Researcher: How does a binder cover a patch of nonpolar side chains while also satisfying the exposed backbone and acidic groups around it? That is the problem at this site on an SMI1/KNR4 family protein from Lachnospiraceae.

The target is: MENICWKYVSPLKEKSAVDVLEIKYHYPLPDDLKKCILEYNAGVPSPCLFDFGENKNKVFGGLLSYNIDDLDNIYDFVALFENQDKSGLSMLPFGIDPAGNFICLKNEKIVFYDHETERAILICDTFTQFLEMLHD

The starting nanobody is: QVQLQESGGGLVQPGGSLRLSCAASGDLSSFRFEGWYRQSPGKQRELVATINRRGIEYHVYSVKGRFTISRENAKNAWYLQMNSLKPEDTGVYYCHALSRTFRNSWGQGTQVTVSS

Here is the predicted structure of the unmutated complex.
């Protein structure tokens, strides 16, 4: 947290936007992620690289924006994760990498979603832990 | 299907410079990321540098300050300026693009060899 510099922040135009999405999909965010989005919407962290298992130098490209007019906003992606029966979301994306993979919240944990294989791989337990993994 | 073509690789002495170019058959506005990866013998392909639609650049630490990514939308091209080259930069360099529909496109690769 203290070693993270957030750049390119696009302040929320509607402060309720996170609450609205939580209610729409019945998907409450953990406090640490939610506070970060409210303060640093669309922000890009420095450092921004992370490793997990044998995967090295993966890019956390920044927080998806809750402003609908921003590039890489969450509204473009969240439908990809709706259950077929529309009972809710299988996971909540909050970041994207350069290869089209997503960094997501799943069962309150942080996962890497490989778009091509459709597999979710555990990164760590909390958003705070995820930020602590970031390196140059 | 978008096709990517690299150019500009070659043999160079340590401390030297090269500029790699990638030309795309399609409009760059259709991409979410454009970038460069490299693969050394016996290793996995790794990110070198990439740029997103907002113009935000990402570099791995080992090339930060030495390599610069840039793009020219009018030419449907992006570039990697490589300065202060080291023997460990030797490898095959691939240009890469991620489309708005999450398709990954790769060039054929260009050899960069840094050796005296």
């Amino acid at each position: 947290m203290e070693n993270i510099c957030w750049k390119y922040v696009s302040p929320l135009k509607e402060k309720s936007a996170v609450d609205v999405l939580e209610i729409k999909y019945h998907y409450p965010l953990p406090d640490d992620l939610k506070k970060c989005i409210l303060e640093y919407n669309a922000g890009v962290p420095s450092p921004c690289l992370f490793d997990f298992g044998e995967n090295k130098n993966k890019v956390f490209g920044g927080l998806l924006s809750y402003n609908i007019d921003d590039l890489d906003n969450i509204y473009d992606f969240v439908a990809l994760f709706e259950n077929q029966d529309k009972s809710g979301l299988s996971m909540l994306p909050f970041g994207i990498d350069p290869a089209g993979n997503f960094i997501c919240l799943k069962n309150e944990k942080i996962v890497f979603y490989d778009h091509e294989t459709e597999r979710a791989i555990l990164i760590c337990d909390t958003f705070t832990q995820f930020l602590e993994m970031l390196h140059d | 299907q978008v096709q990517l073509q690299e150019s500009g690789g070659g043999l160079v002495q340590p401390g030297g410079s090269l500029r790699l170019s990638c030309a795309a058959s399609g409009d760059l506005s259709s991409f979410r990321f454009e970038g460069w990866y490299r693969q050394s013998p016996g290793k996995q392909r790794e990110l070198v540098a990439t740029i997103n639609r907002r113009g935000i650049e990402y570099h791995v630490y080992s090339v930060k300050g030495r390599f610069t990514i840039s793009r020219e939308n009018a030419k449907n091209a992006w570039y990697l300026q490589m300065n202060s080259l080291k023997p460990e930069d030797t490898g095959v360099y691939y240009c890469h693009a991620l489309s708005r529909t999450f398709r990954n496109s790769w060039g054929q690769g260009t050899q960069v060899t840094v050796s005296s």

Modeller: All structures and binding effects here come from calculation, not measurement. Numbering runs sequentially along each chain, not by an antibody scheme. Each of the binder's three CDR loops reaches the target, and framework residues Val60 and Tyr61 touch target Asn57 and Asp136, respectively.

Researcher: The first step pairs R32V in CDR1 with Y58M in CDR2. What happens?

Modeller: Predicted binding is far weaker. In the starting design, binder Arg32 forms a salt bridge with target Asp72 and leans on Phe77. Binder Tyr58 lies against target Val44, Cys48, Val59 and Gly61, hydrogen bonding to the Gly61 backbone. The variant cannot be placed reliably, but losing the charge, the phenol ring or both could explain the drop.

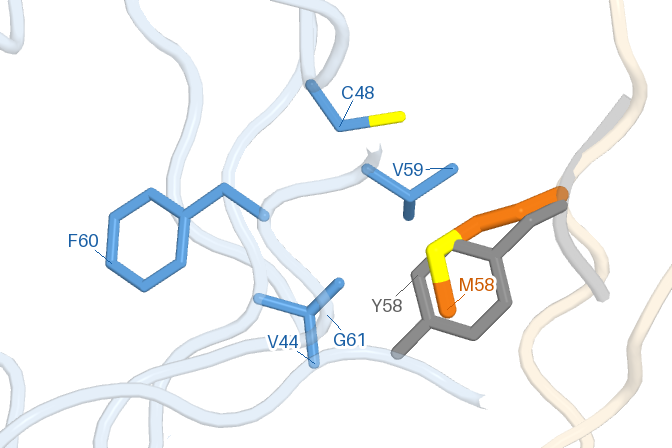
Y58M beside target Val44, Cys48, Val59 and Gly61, with the old side chain gray, the new one orange and target residues blue. Here and below, any dashes link polar atoms that lie close in one sampled model; the text goes by what most predictions agree on, which may be fewer bonds.

Researcher: What about E34L in CDR1 with N104Q in CDR3?

Modeller: This outperforms the start in silico and becomes the current lead, so both replacements carry forward. Binder position 34 has no steady target contact before or after. Binder Asn104 hydrogen bonds to target Glu116 and the Ala99 backbone, whereas Gln104 here keeps only the packing against Ala99. Binder Arg54 also loses touch with target Leu71. These contacts do not explain the gain, and neither replacement can be credited alone.

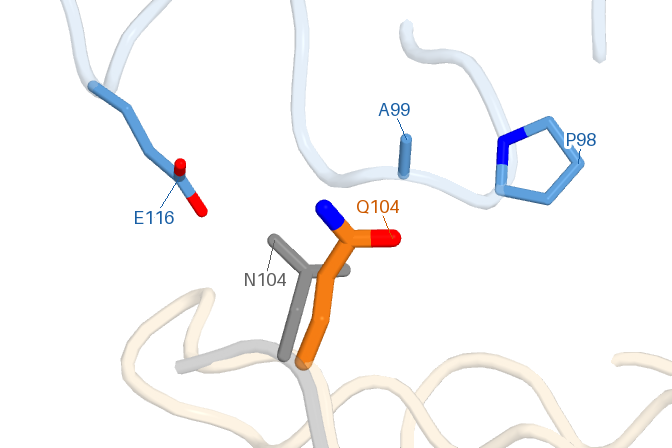
N104Q with target Pro98, Ala99 and Glu116.

Researcher: And H96F with Q104R, both in CDR3?

Modeller: Computed binding goes down sharply. In the current lead, binder His96 only grazes target Pro98, and binder Gln104 rests on target Ala99. The new arrangement is uncertain, though a bigger ring or a long charged side chain might crowd that target loop.

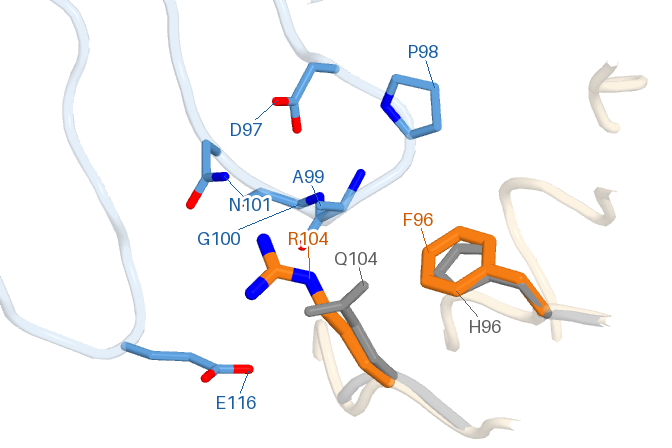
H96F and Q104R overlaid on the earlier pose, near target Pro98, Ala99 and Glu116.

Researcher: How do R54W in CDR2 and F102Y in CDR3 fare?

Modeller: The calculation strongly disfavors them. Binder Arg54 hydrogen bonds to the backbone of target Tyr8 and Ala42, while binder Phe102 sits among target Phe77, Ile96, Phe102 and His115. No dependable pose emerges. Tryptophan may fail to bridge those backbone groups, and tyrosine may bring a hydroxyl into largely nonpolar surroundings.

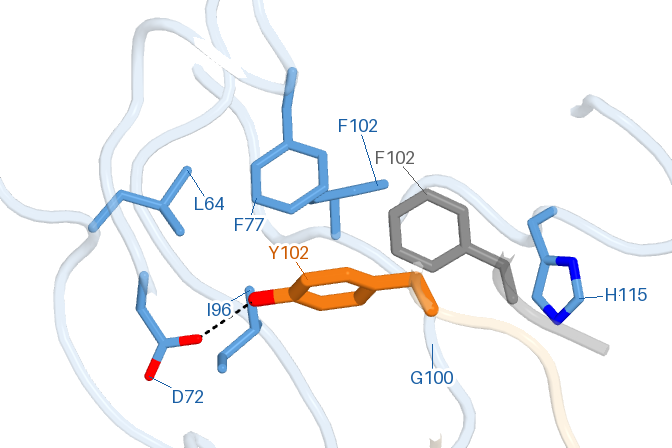
F102Y among target Phe77, Ile96, Phe102 and His115.

Researcher: What follows from F33W in CDR1 plus T50M in CDR2?

Modeller: The pair underperforms the current lead by a wide margin in silico. Binder Phe33 covers target Asp97 and Pro98, and binder Thr50 meets the same proline. Enlarging both could overfill the space around it, although the variant's contacts are unresolved.

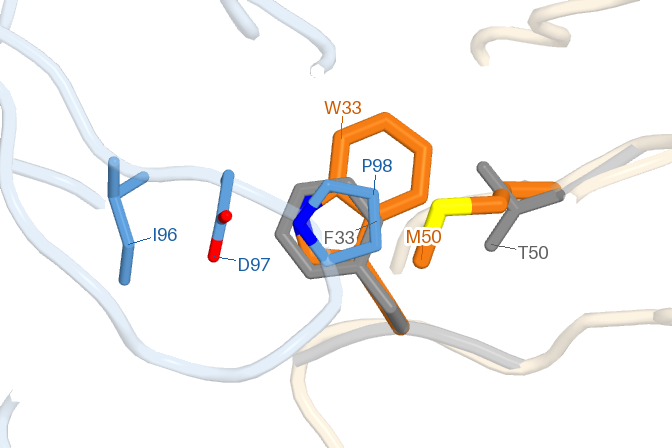
F33W and T50M overlaid on the earlier pose, with target Ile96, Asp97 and Pro98.

Researcher: Suppose the replacements are F33M and Y58W.

Modeller: Predicted binding is much weaker, with no trustworthy placement. Methionine removes the binder's flat ring from target Pro98. Tryptophan keeps an aromatic face for the target's Val44 patch, but its size and differently placed donor may not suit the bond to Gly61.

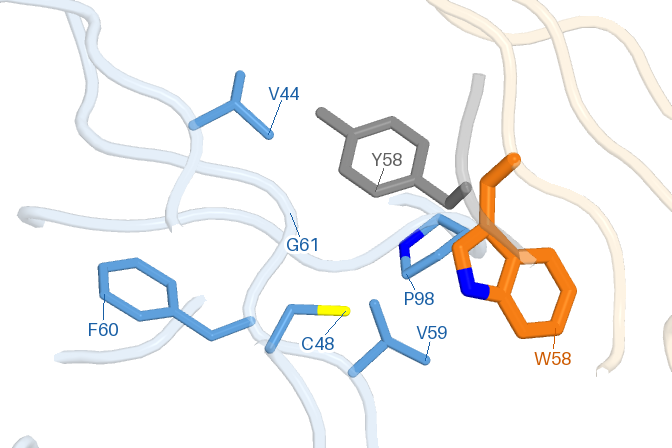
Y58W with target Val44, Cys48, Gly61 and Pro98.

Researcher: What does R54L with Q104M do?

Modeller: It sends computed binding steeply down. Leucine's side chain cannot make the hydrogen bonds that binder Arg54 offers the target backbone, and methionine removes the amide beside target Ala99. Lost polar groups are a plausible cause, but there is no reliable structure to confirm it.

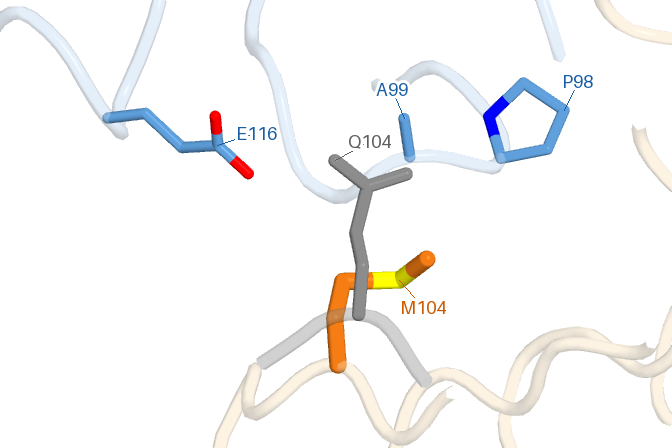
Q104M near target Pro98, Ala99 and Glu116.

Researcher: How about T50H and Y58M, together in CDR2?

Modeller: This step is heavily disfavored by the calculation, and its geometry is unclear. Histidine may be too bulky where threonine meets target Pro98, while methionine gives up the ring and hydroxyl near target Gly61. Y58M has now appeared in two poorly ranked pairs, which is suggestive without isolating it.

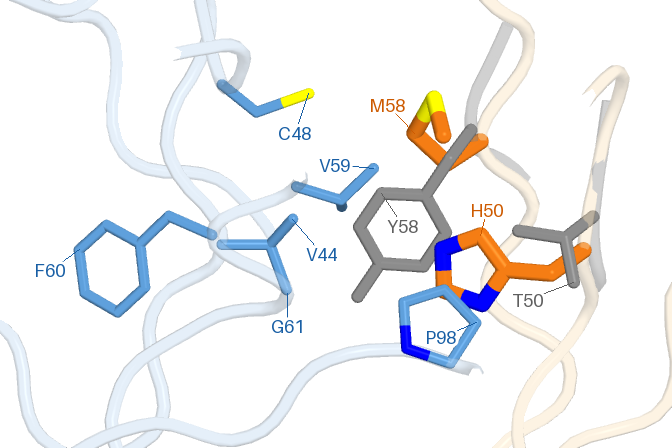
T50H and Y58M with target Val44, Cys48, Gly61 and Pro98.

Researcher: What comes of R54V with L98W in CDR3?

Modeller: Predicted binding is far weaker. Binder Leu98 fits against target Pro98, Ala99 and Gly100, where tryptophan may be too large. Valine also removes the side-chain donors that reach the backbone of target Tyr8 and Ala42. The variant's placement is too uncertain to separate these explanations.

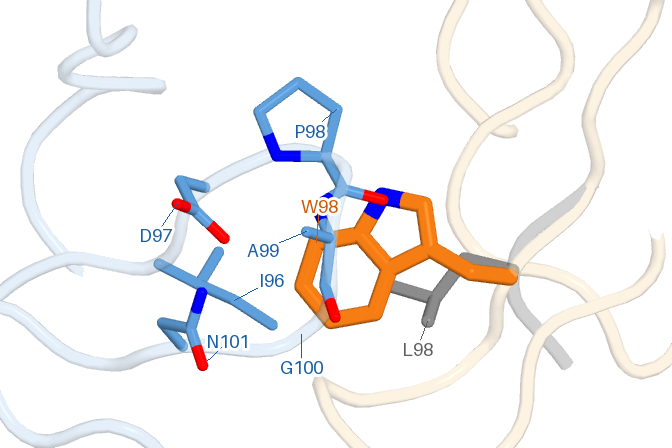
L98W overlaid on the earlier pose, with target Pro98, Ala99 and Gly100.

Researcher: And R53K with Y58N, both in CDR2?

Modeller: That variant greatly underperforms in silico. In the current lead, binder Arg53 touches target Leu71, hydrogen bonds to its backbone and pairs with Asp72. Lysine keeps the charge but lacks arginine's fan of donors, and asparagine is probably too short to span the patch under binder Tyr58. Without a settled pose, either could be responsible.

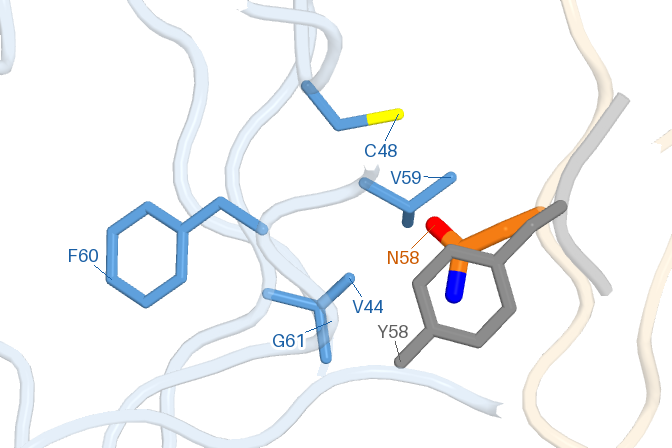
Y58N beside target Val44, Cys48, Val59 and Gly61.

Researcher: What if the step is R54N with H96N?

Modeller: Computed binding goes down a long way, and the new contacts are undetermined. Asparagine can donate hydrogen bonds, but it may not reach the target backbone groups that binder Arg54 bridges. Binder His96 only brushes target Pro98, though it could also help shape CDR3.

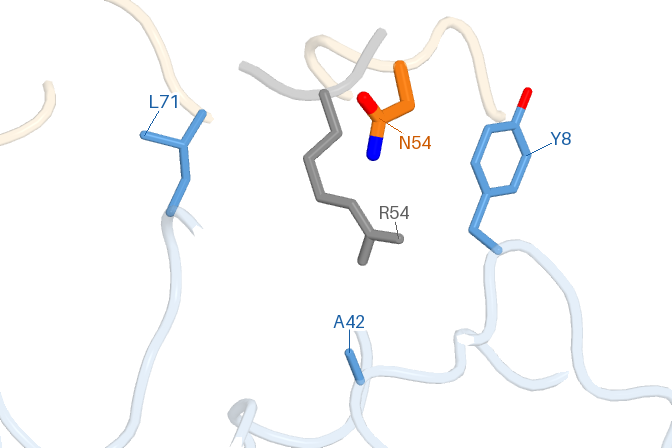
R54N near target Tyr8, Ala42 and Leu71.

Researcher: How does F33M do alongside F102W?

Modeller: The calculation disfavors it by a large margin and finds no convincing pose. The binder again loses its ring over target Asp97 and Pro98, while tryptophan may overfill the space among target Phe77, Ile96, Phe102 and His115.

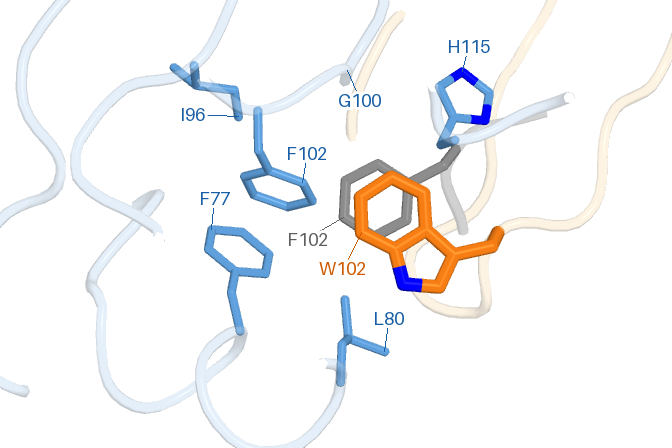
F102W among target Phe77, Ile96, Phe102 and His115.

Researcher: And R32Y with Y58F?

Modeller: Predicted binding is much weaker. Tyrosine cannot replace binder Arg32's salt bridge to target Asp72. Phenylalanine keeps the ring at binder position 58 but lacks the hydroxyl that probably bonds to target Gly61. Either polar loss might matter, though the variant's arrangement remains unknown.

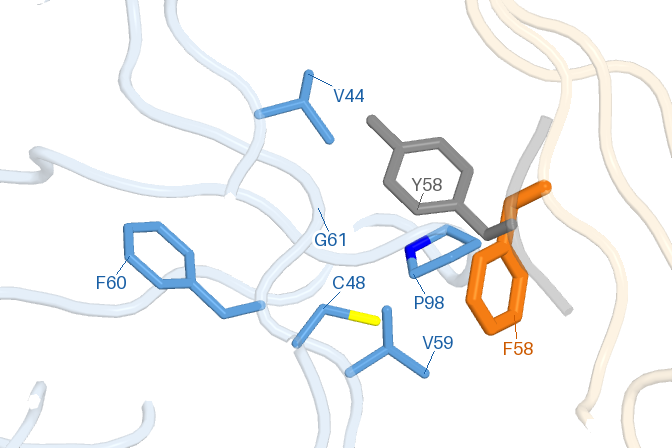
Y58F with target Val44, Cys48, Val59 and Gly61.

Researcher: What about F33V plus Q104L?

Modeller: They markedly underperform the current lead in silico. Valine probably covers less of target Pro98 than binder Phe33 does, and leucine puts a purely nonpolar side chain near target Ala99 and Glu116. No reliable geometry is available to test either reading.

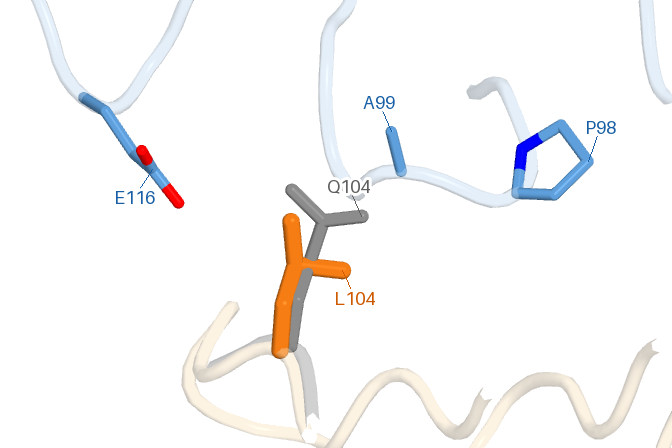
Q104L overlaid on the earlier pose, near target Pro98, Ala99 and Glu116.

Researcher: How do R100L and F102L fare, both in CDR3?

Modeller: Computed binding goes up greatly, so both replacements join the current lead. Binder position 100 makes no lasting target contact either way. Binder Leu102 gives up target Phe77 and Ile96, stays against target Phe102 and His115, and gains a hydrogen bond from its own backbone to His115. Binder Arg54 also regains target Leu71. A smaller nonpolar side chain may let the loop settle closer, consistent with the poor results for pairs containing tyrosine or tryptophan there, but R100L could contribute too.

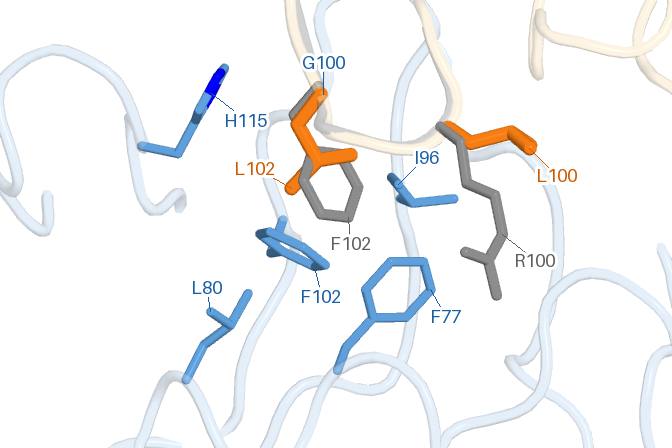
F102L and R100L, with target Phe77, Ile96, Phe102 and His115.

Researcher: Which design ranks best overall?

Modeller: The one carrying E34L, R100L, F102L and N104Q. Its predicted binding is far stronger than the start's, and its interface is modelled with confidence.

Its sequence is: QVQLQESGGGLVQPGGSLRLSCAASGDLSSFRFLGWYRQSPGKQRELVATINRRGIEYHVYSVKGRFTISRENAKNAWYLQMNSLKPEDTGVYYCHALSLTLRQSWGQGTQVTVSS

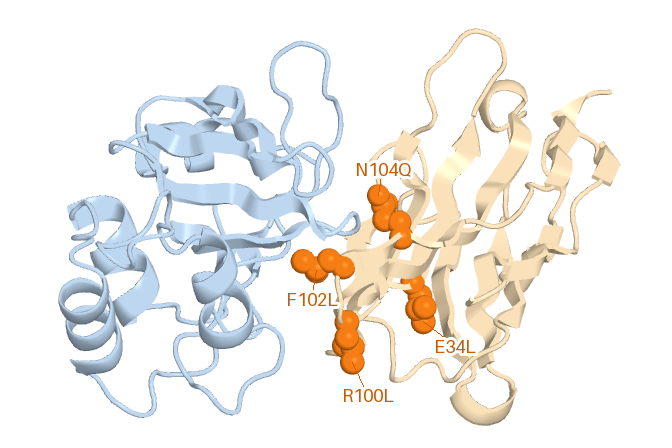
The final complex, with the target pale blue, the binder pale orange and the side chains that differ from the start as orange spheres.

Researcher: So what does this target want from a binder?

Modeller: The predictions favor closely fitted nonpolar contacts bordered by specific polar ones. On the binder, that means Phe33, a small Thr50 and Leu98 around target Pro98, plus Tyr58 covering the target's Val44 patch and bonding to Gly61. Binder Arg32 and Arg53 supply positive charge for target Asp72, while binder Arg54 reaches exposed target backbone.

In CDR3, they favor a compact Leu102 against target Phe102 and His115, and an amide at binder position 104, where the final design's glutamine hydrogen bonds to target Glu116. The binder's leucines at 34 and 100 accompany gains without steady target contacts. The calculation disfavors pairs that add bulk around target Pro98, enlarge binder position 102, or replace binder Phe33, Tyr58 or the contacting arginines. Because every step changes two residues, these preferences for individual positions remain inferences.